Researcher: The surface this binder covers on Arabidopsis thaliana PAP11, probable plastid-lipid-associated protein 11, combines a helical stretch of hydrophobic and charged residues with neighbouring strands and loops.

The target sequence is: CSIFANPAQRAKRKLLELISEEDRGLRTQKDPKKRDEIVNAIESMTVIGRSSITTDDSLSATWRLLWTTEKEQLFIIEKAGLFGTTAGDVLQVIDVNKRILNNVITFPPDGVFFVRSDIDIASPQRVNFRFNSAVLRGKNWELPLPPFGKGWFENVYMDGEIRVAKDIRGDYLIVDRAPYNWTESFV

The starting 97-residue minibinder is: DPEIETRLEQAKELLREAKELARQAKEEDRAGNYYEALWKYWEAIEELFRALWELEEALMQETDPSLREQLERLIKELEDKIREYMERAYQLEEKLS

A model of the two together, with the target as the first chain:
């Protein structure tokens, strides 16, 4: 019976619609009712994704931020104008085999805030991480920043298009697969 | 309450340090030491950004209108300084490229 495919597609569409005009979460910070509505939709995705393996090779990708509650990312996105730019794509670049997660905030044309992390797979849906280094980088300059922290996140739902995660602090993350691969090459 | 006063004082200290770094950067710029000037502006900007983070955290938690107004004024001052020092940093980068 394939009745679960239709409810799953409806739940996914509702979630994506709910987050579509939230400015990656900046508007949600100021609207607790909207936040609760999105969290309820995330719980539906969690039920759909229960028992799936979300930490296999398909997790390796360049993931692009659609929505988050994470204050640190939202603060950096919100303050991009102070650097004369706007925040471009916000990315998680994951390679499960190399045990790497890089968090990237782009600031076109040349700016990058870049955090390198080690990861390990703790369970079928949980990834442990530890930050190794962080930099804020422009065209001709770089400012190393102290790395922060360690923790875990659980991918409670993942398919060929999106990933929904919850972390140790109770923050949420919704990302899609970028149509490109991000690399840190430049010289 | 005492936590807010501590955050305000820490932010004011960072602002004072950033202004001193910027003053030194201007001296280095006038002397033709563009790399040193640029480095000092970036140090100042980093301190201002840390102060800004602390004050934004405090503002999210504070309900007293008088304290909120104090936080907002200092936040605006920090943002204005960041924009100013970023512009100076970009001008120095042009001299070095």
């Amino acid at each position: 019976c394939s009745i679960f495919a239709n409810p799953a597609q409806r739940a996914k569409r509702k979630l994506l619609e709910l987050i579509s005009e939230e400015d990656r979460g900046l508007r949600t910070q100021k609207d607790p009712k909207k936040r609760d509505e999105i969290v309820n939709a995330i719980e539906s995705m969690t039920v759909i994704g229960r028992s799936s393996i979300t930490t296999d090779d398909s997790l390796s990708a360049t993931w692009r931020l659609l929505w988050t509650t994470e204050k640190e990312q939202l603060f950096i996105i919100e303050k991009a104008g102070l650097f004369g730019t706007t925040a471009g794509d916000v990315l998680q670049v994951i390679d499960v085999n190399k045990r790497i997660l890089n968090n990237v905030i782009t600031f076109p044309p040349d700016g990058v805030f870049f955090v390198r992390s080690d990861i390990d797979i703790a369970s079928p849906q949980r990834v442990n991480f530890r930050f190794n280094s962080a930099v804020l980088r422009g065209k001709n300059w770089e400012l190393p920043l102290p790395p922060f922290g360690k923790g875990w996140f659980e991918n409670v739902y993942m398919d060929g298009e999106i990933r929904v995660a919850k972390d140790i602090r109770g923050d949420y993350l919704i990302v899609d697969r970028a149509p490109y691969n991000w690399t840190e090459s430049f010289v | 309450d005492p936590e807010i006063e501590t955050r305000l004082e820490q932010a004011k200290e960072l602002l004072r340090e950033a202004k001193e770094l910027a003053r030194q950067a201007k001296e280095e710029d006038r002397a033709g030491n563009y790399y040193e000037a640029l480095w000092k502006y970036w140090e100042a900007i980093e301190e201002l950004f840390r102060a800004l983070w602390e004050l934004e955290e405090a503002l999210m938690q504070e309900t007293d209108p008088s304290l909120r107004e104090q936080l907002e004024r200092l936040i605006k001052e920090l943002e204005d300084k960041i924009r100013e020092y970023m512009e100076r940093a970009y001008q120095l980068e042009e001299k070095l490229s």

Modeller: All structures and effects here are computed by structure prediction, not measured. Each design is compared with the parent, the best variant so far.

Researcher: Binder Trp53 rests against target Lys71, Glu72 and Phe75, and binder Arg83 against target Leu82. True or false: p.Trp53Arg with p.Arg83Phe changes predicted binding very little.

Modeller: False; predicted binding deteriorates. No reliable pose emerges. Arginine may sit poorly beside target Lys71, but either swap could be responsible.

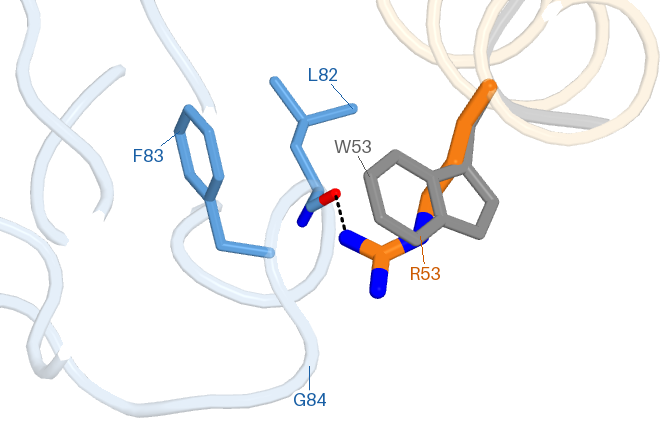
The p.Trp53Arg swap, old binder overlaid on the new pose, with the old side chain gray, the new orange, and target Leu82, Phe83 and Gly84 blue. Here and below, any dashes link polar atoms that lie close in one sampled model; the text counts only contacts that most of the models share.

Researcher: Binder Phe49 touches target Phe75, Lys79 and Phe83, while binder Glu93 hydrogen-bonds to target Trp141. With p.Phe49Tyr and p.Glu93Leu, would binding suffer?

Modeller: Yes, it is predicted to suffer. The placement is uncertain, so burying a hydroxyl and losing a hydrogen bond are only possible causes.

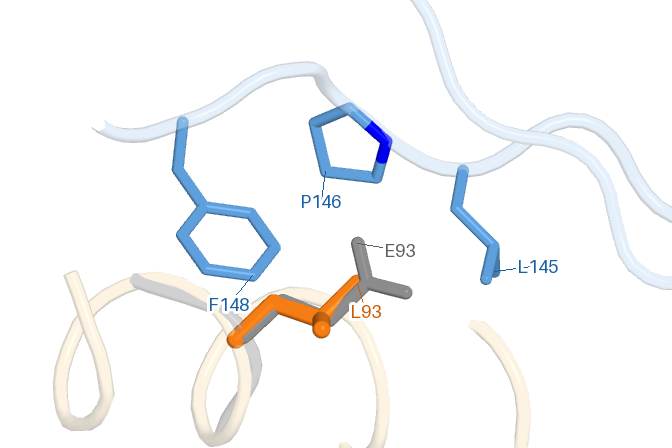
The p.Glu93Leu swap, old binder overlaid on the new pose, with target Leu145, Pro146 and Phe148.

Researcher: Binder Trp42 and Glu93 both contact target Trp141. Should we expect improvement from p.Trp42Leu with p.Glu93Tyr?

Modeller: No, expect a decline. The new contacts cannot be trusted, but altering two partners of Trp141 together may loosen that end.

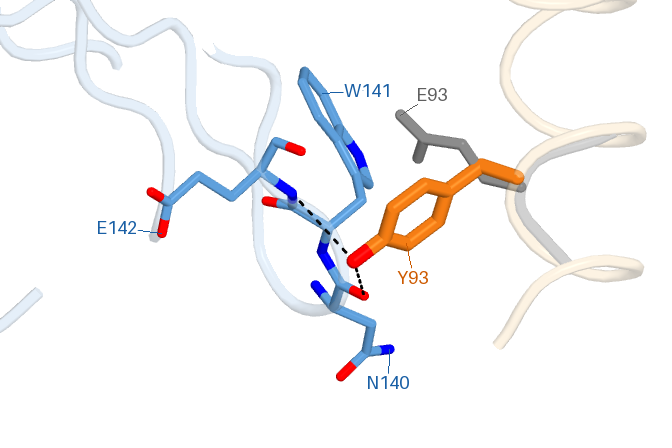
The p.Glu93Tyr swap, old binder overlaid on the new pose, with target Asn140, Trp141 and Glu142.

Researcher: Binder Trp53 meets target Lys71, Glu72 and Phe75, whereas binder Met60 has no consistent partner. Is binding diminished by p.Trp53Phe with p.Met60Glu?

Modeller: No; predicted binding is greatly enhanced, and this becomes the parent. Phe53 keeps those neighbours, and Glu60 grazes target Lys71. Binder Ile45 gains target Phe83, and binder Phe49 gains target Ile76. The smaller ring may let the helix settle better, though neither swap can be credited alone.

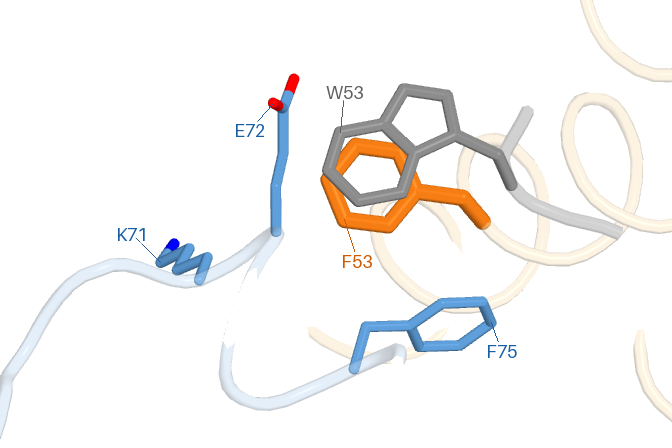
The p.Trp53Phe swap with target Lys71, Glu72 and Phe75.

Researcher: Binder Phe53 now occupies that patch. True or false: p.Phe53Thr makes little difference.

Modeller: False; modelled binding deteriorates sharply, leaving no dependable pose. Threonine is probably too short and polar to cover target Phe75.

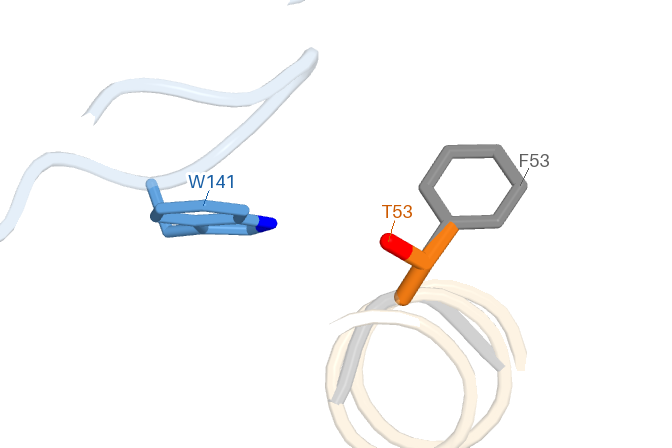
The p.Phe53Thr swap, old binder overlaid on the new pose, with target Trp141.

Researcher: Binder Glu56 lies against target Phe75 and forms a salt bridge with target Lys79. Would binding suffer with p.Glu56Pro?

Modeller: Yes, severely, in the prediction. The binder's position becomes unclear. Proline removes the charge and probably disrupts the second helix too.

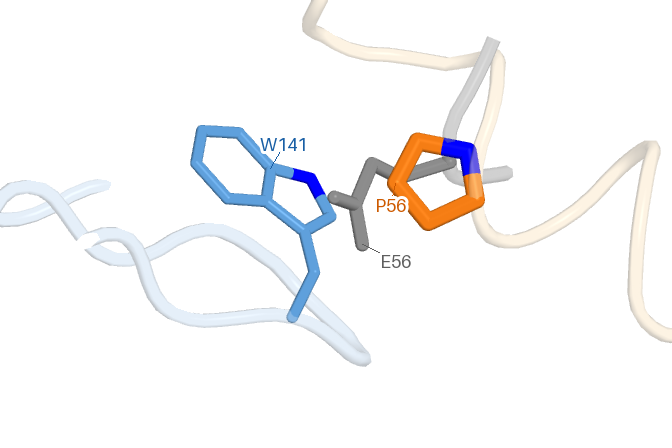
The p.Glu56Pro swap, old binder overlaid on the new pose, with target Trp141.

Researcher: If p.Glu56Trp replaces that same bridging glutamate, should the binder improve?

Modeller: No, expect a decline. The binder docks differently, with Trp56 against target Trp141 and Leu143. Both swaps here remove the partner for target Lys79, suggesting that the salt bridge helps position the binder.

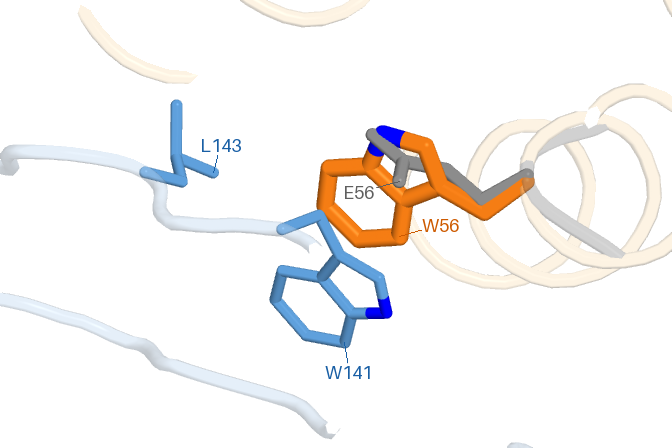
The p.Glu56Trp swap, old binder overlaid on the new pose, with target Trp141 and Leu143.

Researcher: Binder Trp39 leans on target Leu143 and Pro144. Is binding diminished in the p.Trp39Leu design?

Modeller: No; computed binding is much enhanced, and the swap is carried forward. Binder Leu39 and Tyr35 now meet target Trp141, and binder Glu46 reaches target Leu145. Less bulk plausibly lets the helix fit this strand and loop region better.

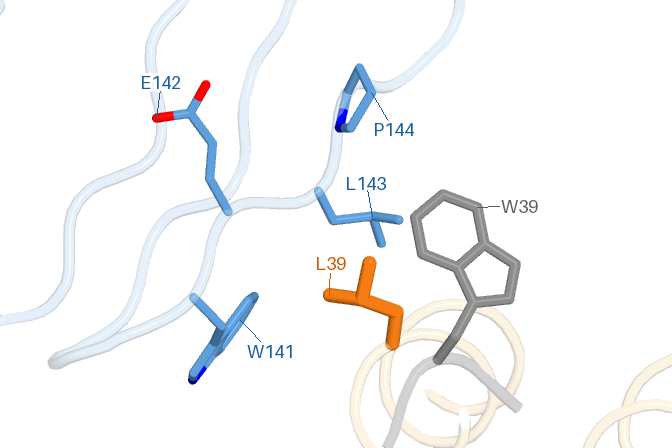
The p.Trp39Leu swap with target Trp141, Leu143 and Pro144.

Researcher: In this parent, binder Trp42 contacts target Phe83, Leu136 and Trp141. True or false: p.Trp42Met changes little.

Modeller: False; predicted binding improves, giving a new parent. Met42 keeps only Trp141, but binder Glu43 reaches target Leu143, binder Glu60 pairs with target Lys71, and binder Glu93 hydrogen-bonds to the backbone of target Lys139. A slimmer, flexible side chain may allow these contacts to form elsewhere.

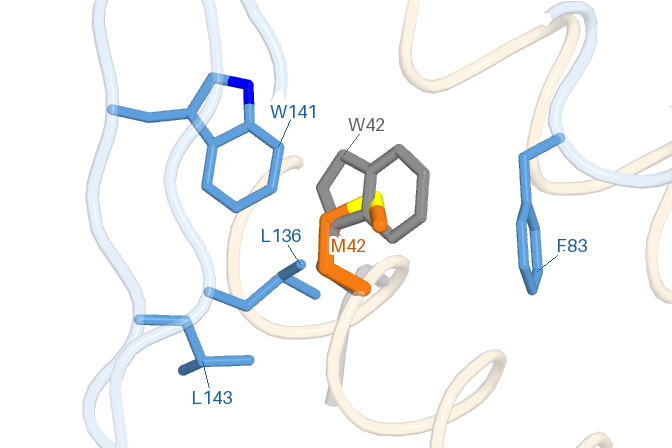
The p.Trp42Met swap with target Phe83, Leu136, Trp141 and Leu143.

Researcher: Binder Leu52 and Phe53 share target Phe75, and Phe53 also touches target Lys71 and Glu72. Would binding suffer with p.Leu52Ile and p.Phe53Leu?

Modeller: Yes, a large loss is predicted. Both keep Phe75, but Leu53 misses Lys71, and binder Ile45 and Ile82 lose target Phe83. Binder Glu56 also approaches the like-charged target Glu78. Shorter reach at 53 or altered branching at 52 may shift the fit.

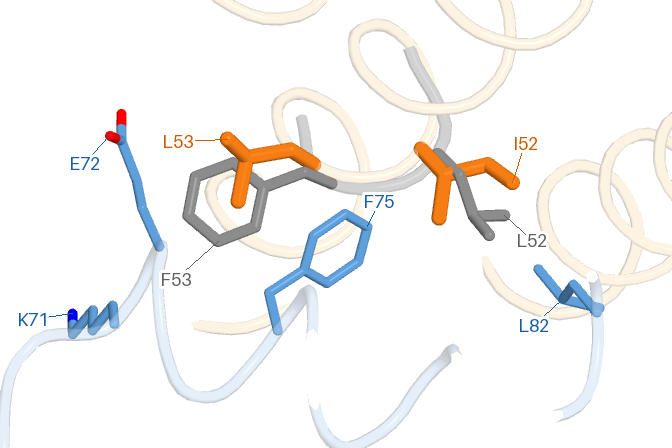
The p.Phe53Leu and p.Leu52Ile swaps with target Lys71, Glu72, Phe75 and Leu82.

Researcher: Binder Glu46 touches target Leu145, and binder Tyr90 hydrogen-bonds to the backbone of target Phe83. Should we expect improvement from p.Glu46Ile with p.Tyr90Val?

Modeller: No, expect no meaningful change, so the parent stays. Ile46 contacts target Leu136 and Leu145, while Val90 makes no lasting contact. Added hydrophobic packing may offset the lost bond, or both may matter little.

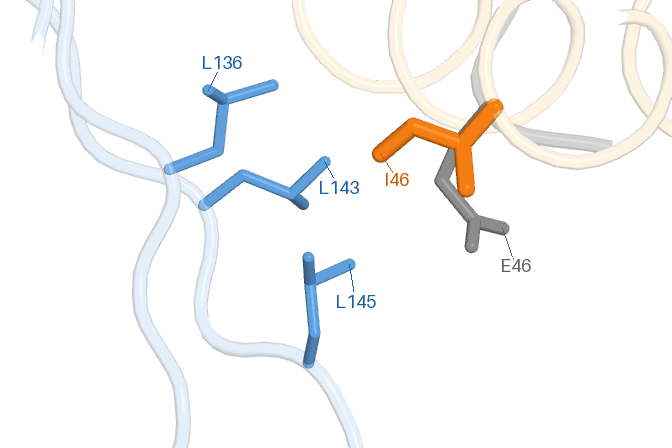
The p.Glu46Ile swap with target Leu136, Leu143 and Leu145.

Researcher: Binder Leu39 sits on target Trp141, and binder Glu93 hydrogen-bonds with target Lys139, Asn140 and Trp141. Is binding diminished by p.Leu39Tyr with p.Glu93Val?

Modeller: Yes, predicted binding is greatly diminished. Tyr39 meets target Leu143 instead, and Val93 touches Trp141 without any of those hydrogen bonds. Renewed bulk at 39 and lost polarity at 93 could both contribute.

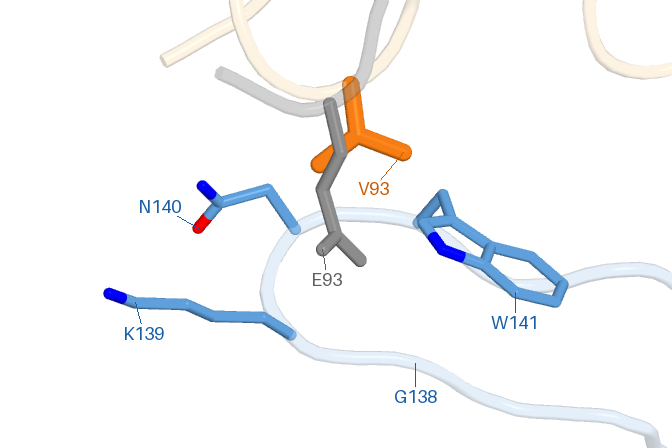
The p.Glu93Val swap with target Lys139, Asn140 and Trp141.

Researcher: Binder Glu46 contacts target Leu145, and binder Phe53 covers target Lys71, Glu72 and Phe75. True or false: p.Glu46Val with p.Phe53Met changes binding very little.

Modeller: True, as modelled, and the parent is retained. Both replacements keep those partners, though binder Glu60 loses its bridge to Lys71. Methionine seems long and hydrophobic enough to stand in for the ring.

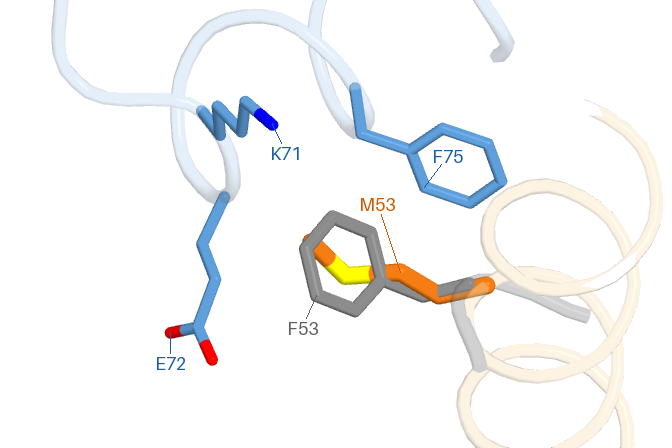
The p.Phe53Met swap with target Lys71, Glu72 and Phe75.

Researcher: Binder Met86 presses against target Phe83. Would binding suffer with p.Met86Ser?

Modeller: Yes, it is expected to suffer. Ser86 still touches Phe83, but binder Tyr90 loses its hydrogen bond to that residue's backbone. Small, polar serine probably covers the ring less well.

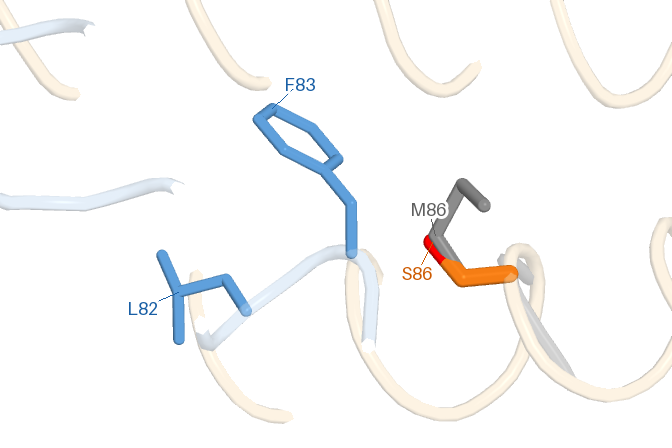
The p.Met86Ser swap with target Leu82 and Phe83.

Researcher: Which design ranks highest overall?

Modeller: The one carrying p.Trp39Leu, p.Trp42Met, p.Trp53Phe and p.Met60Glu, predicted to bind far better than the start.

Its sequence is: DPEIETRLEQAKELLREAKELARQAKEEDRAGNYYEALLKYMEAIEELFRALFELEEALEQETDPSLREQLERLIKELEDKIREYMERAYQLEEKLS

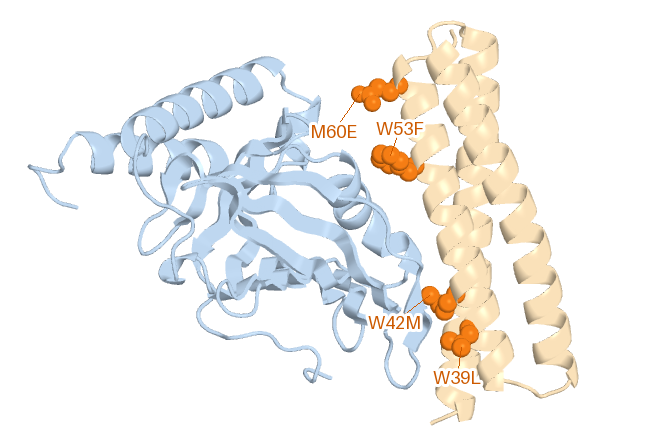
The whole final complex, target pale blue and binder pale orange, with side chains that differ from the start as orange spheres.

Researcher: What does this target want from a binder?

Modeller: The predictions favor hydrophobic cover over target Phe75, Leu82 and Phe83, supplied by binder Ile45, Phe49, Leu52, Phe53, Ile82 and Met86. Position 53 suits phenylalanine and apparently methionine. Beside target Trp141, leucine at binder position 39 and methionine at 42 each outperform tryptophan.

They also favor binder glutamates at 56 and 79 facing target Lys79, and at 57 and 60 facing target Lys71. Binder Glu93 looks worth keeping against the target's Lys139 to Trp141 loop, although that evidence comes from paired swaps, as does the apparent tolerance at binder positions 46 and 90. The predictions argue against bulky aromatics at 39, small polar residues at 53 or 86, and proline or tryptophan at 56.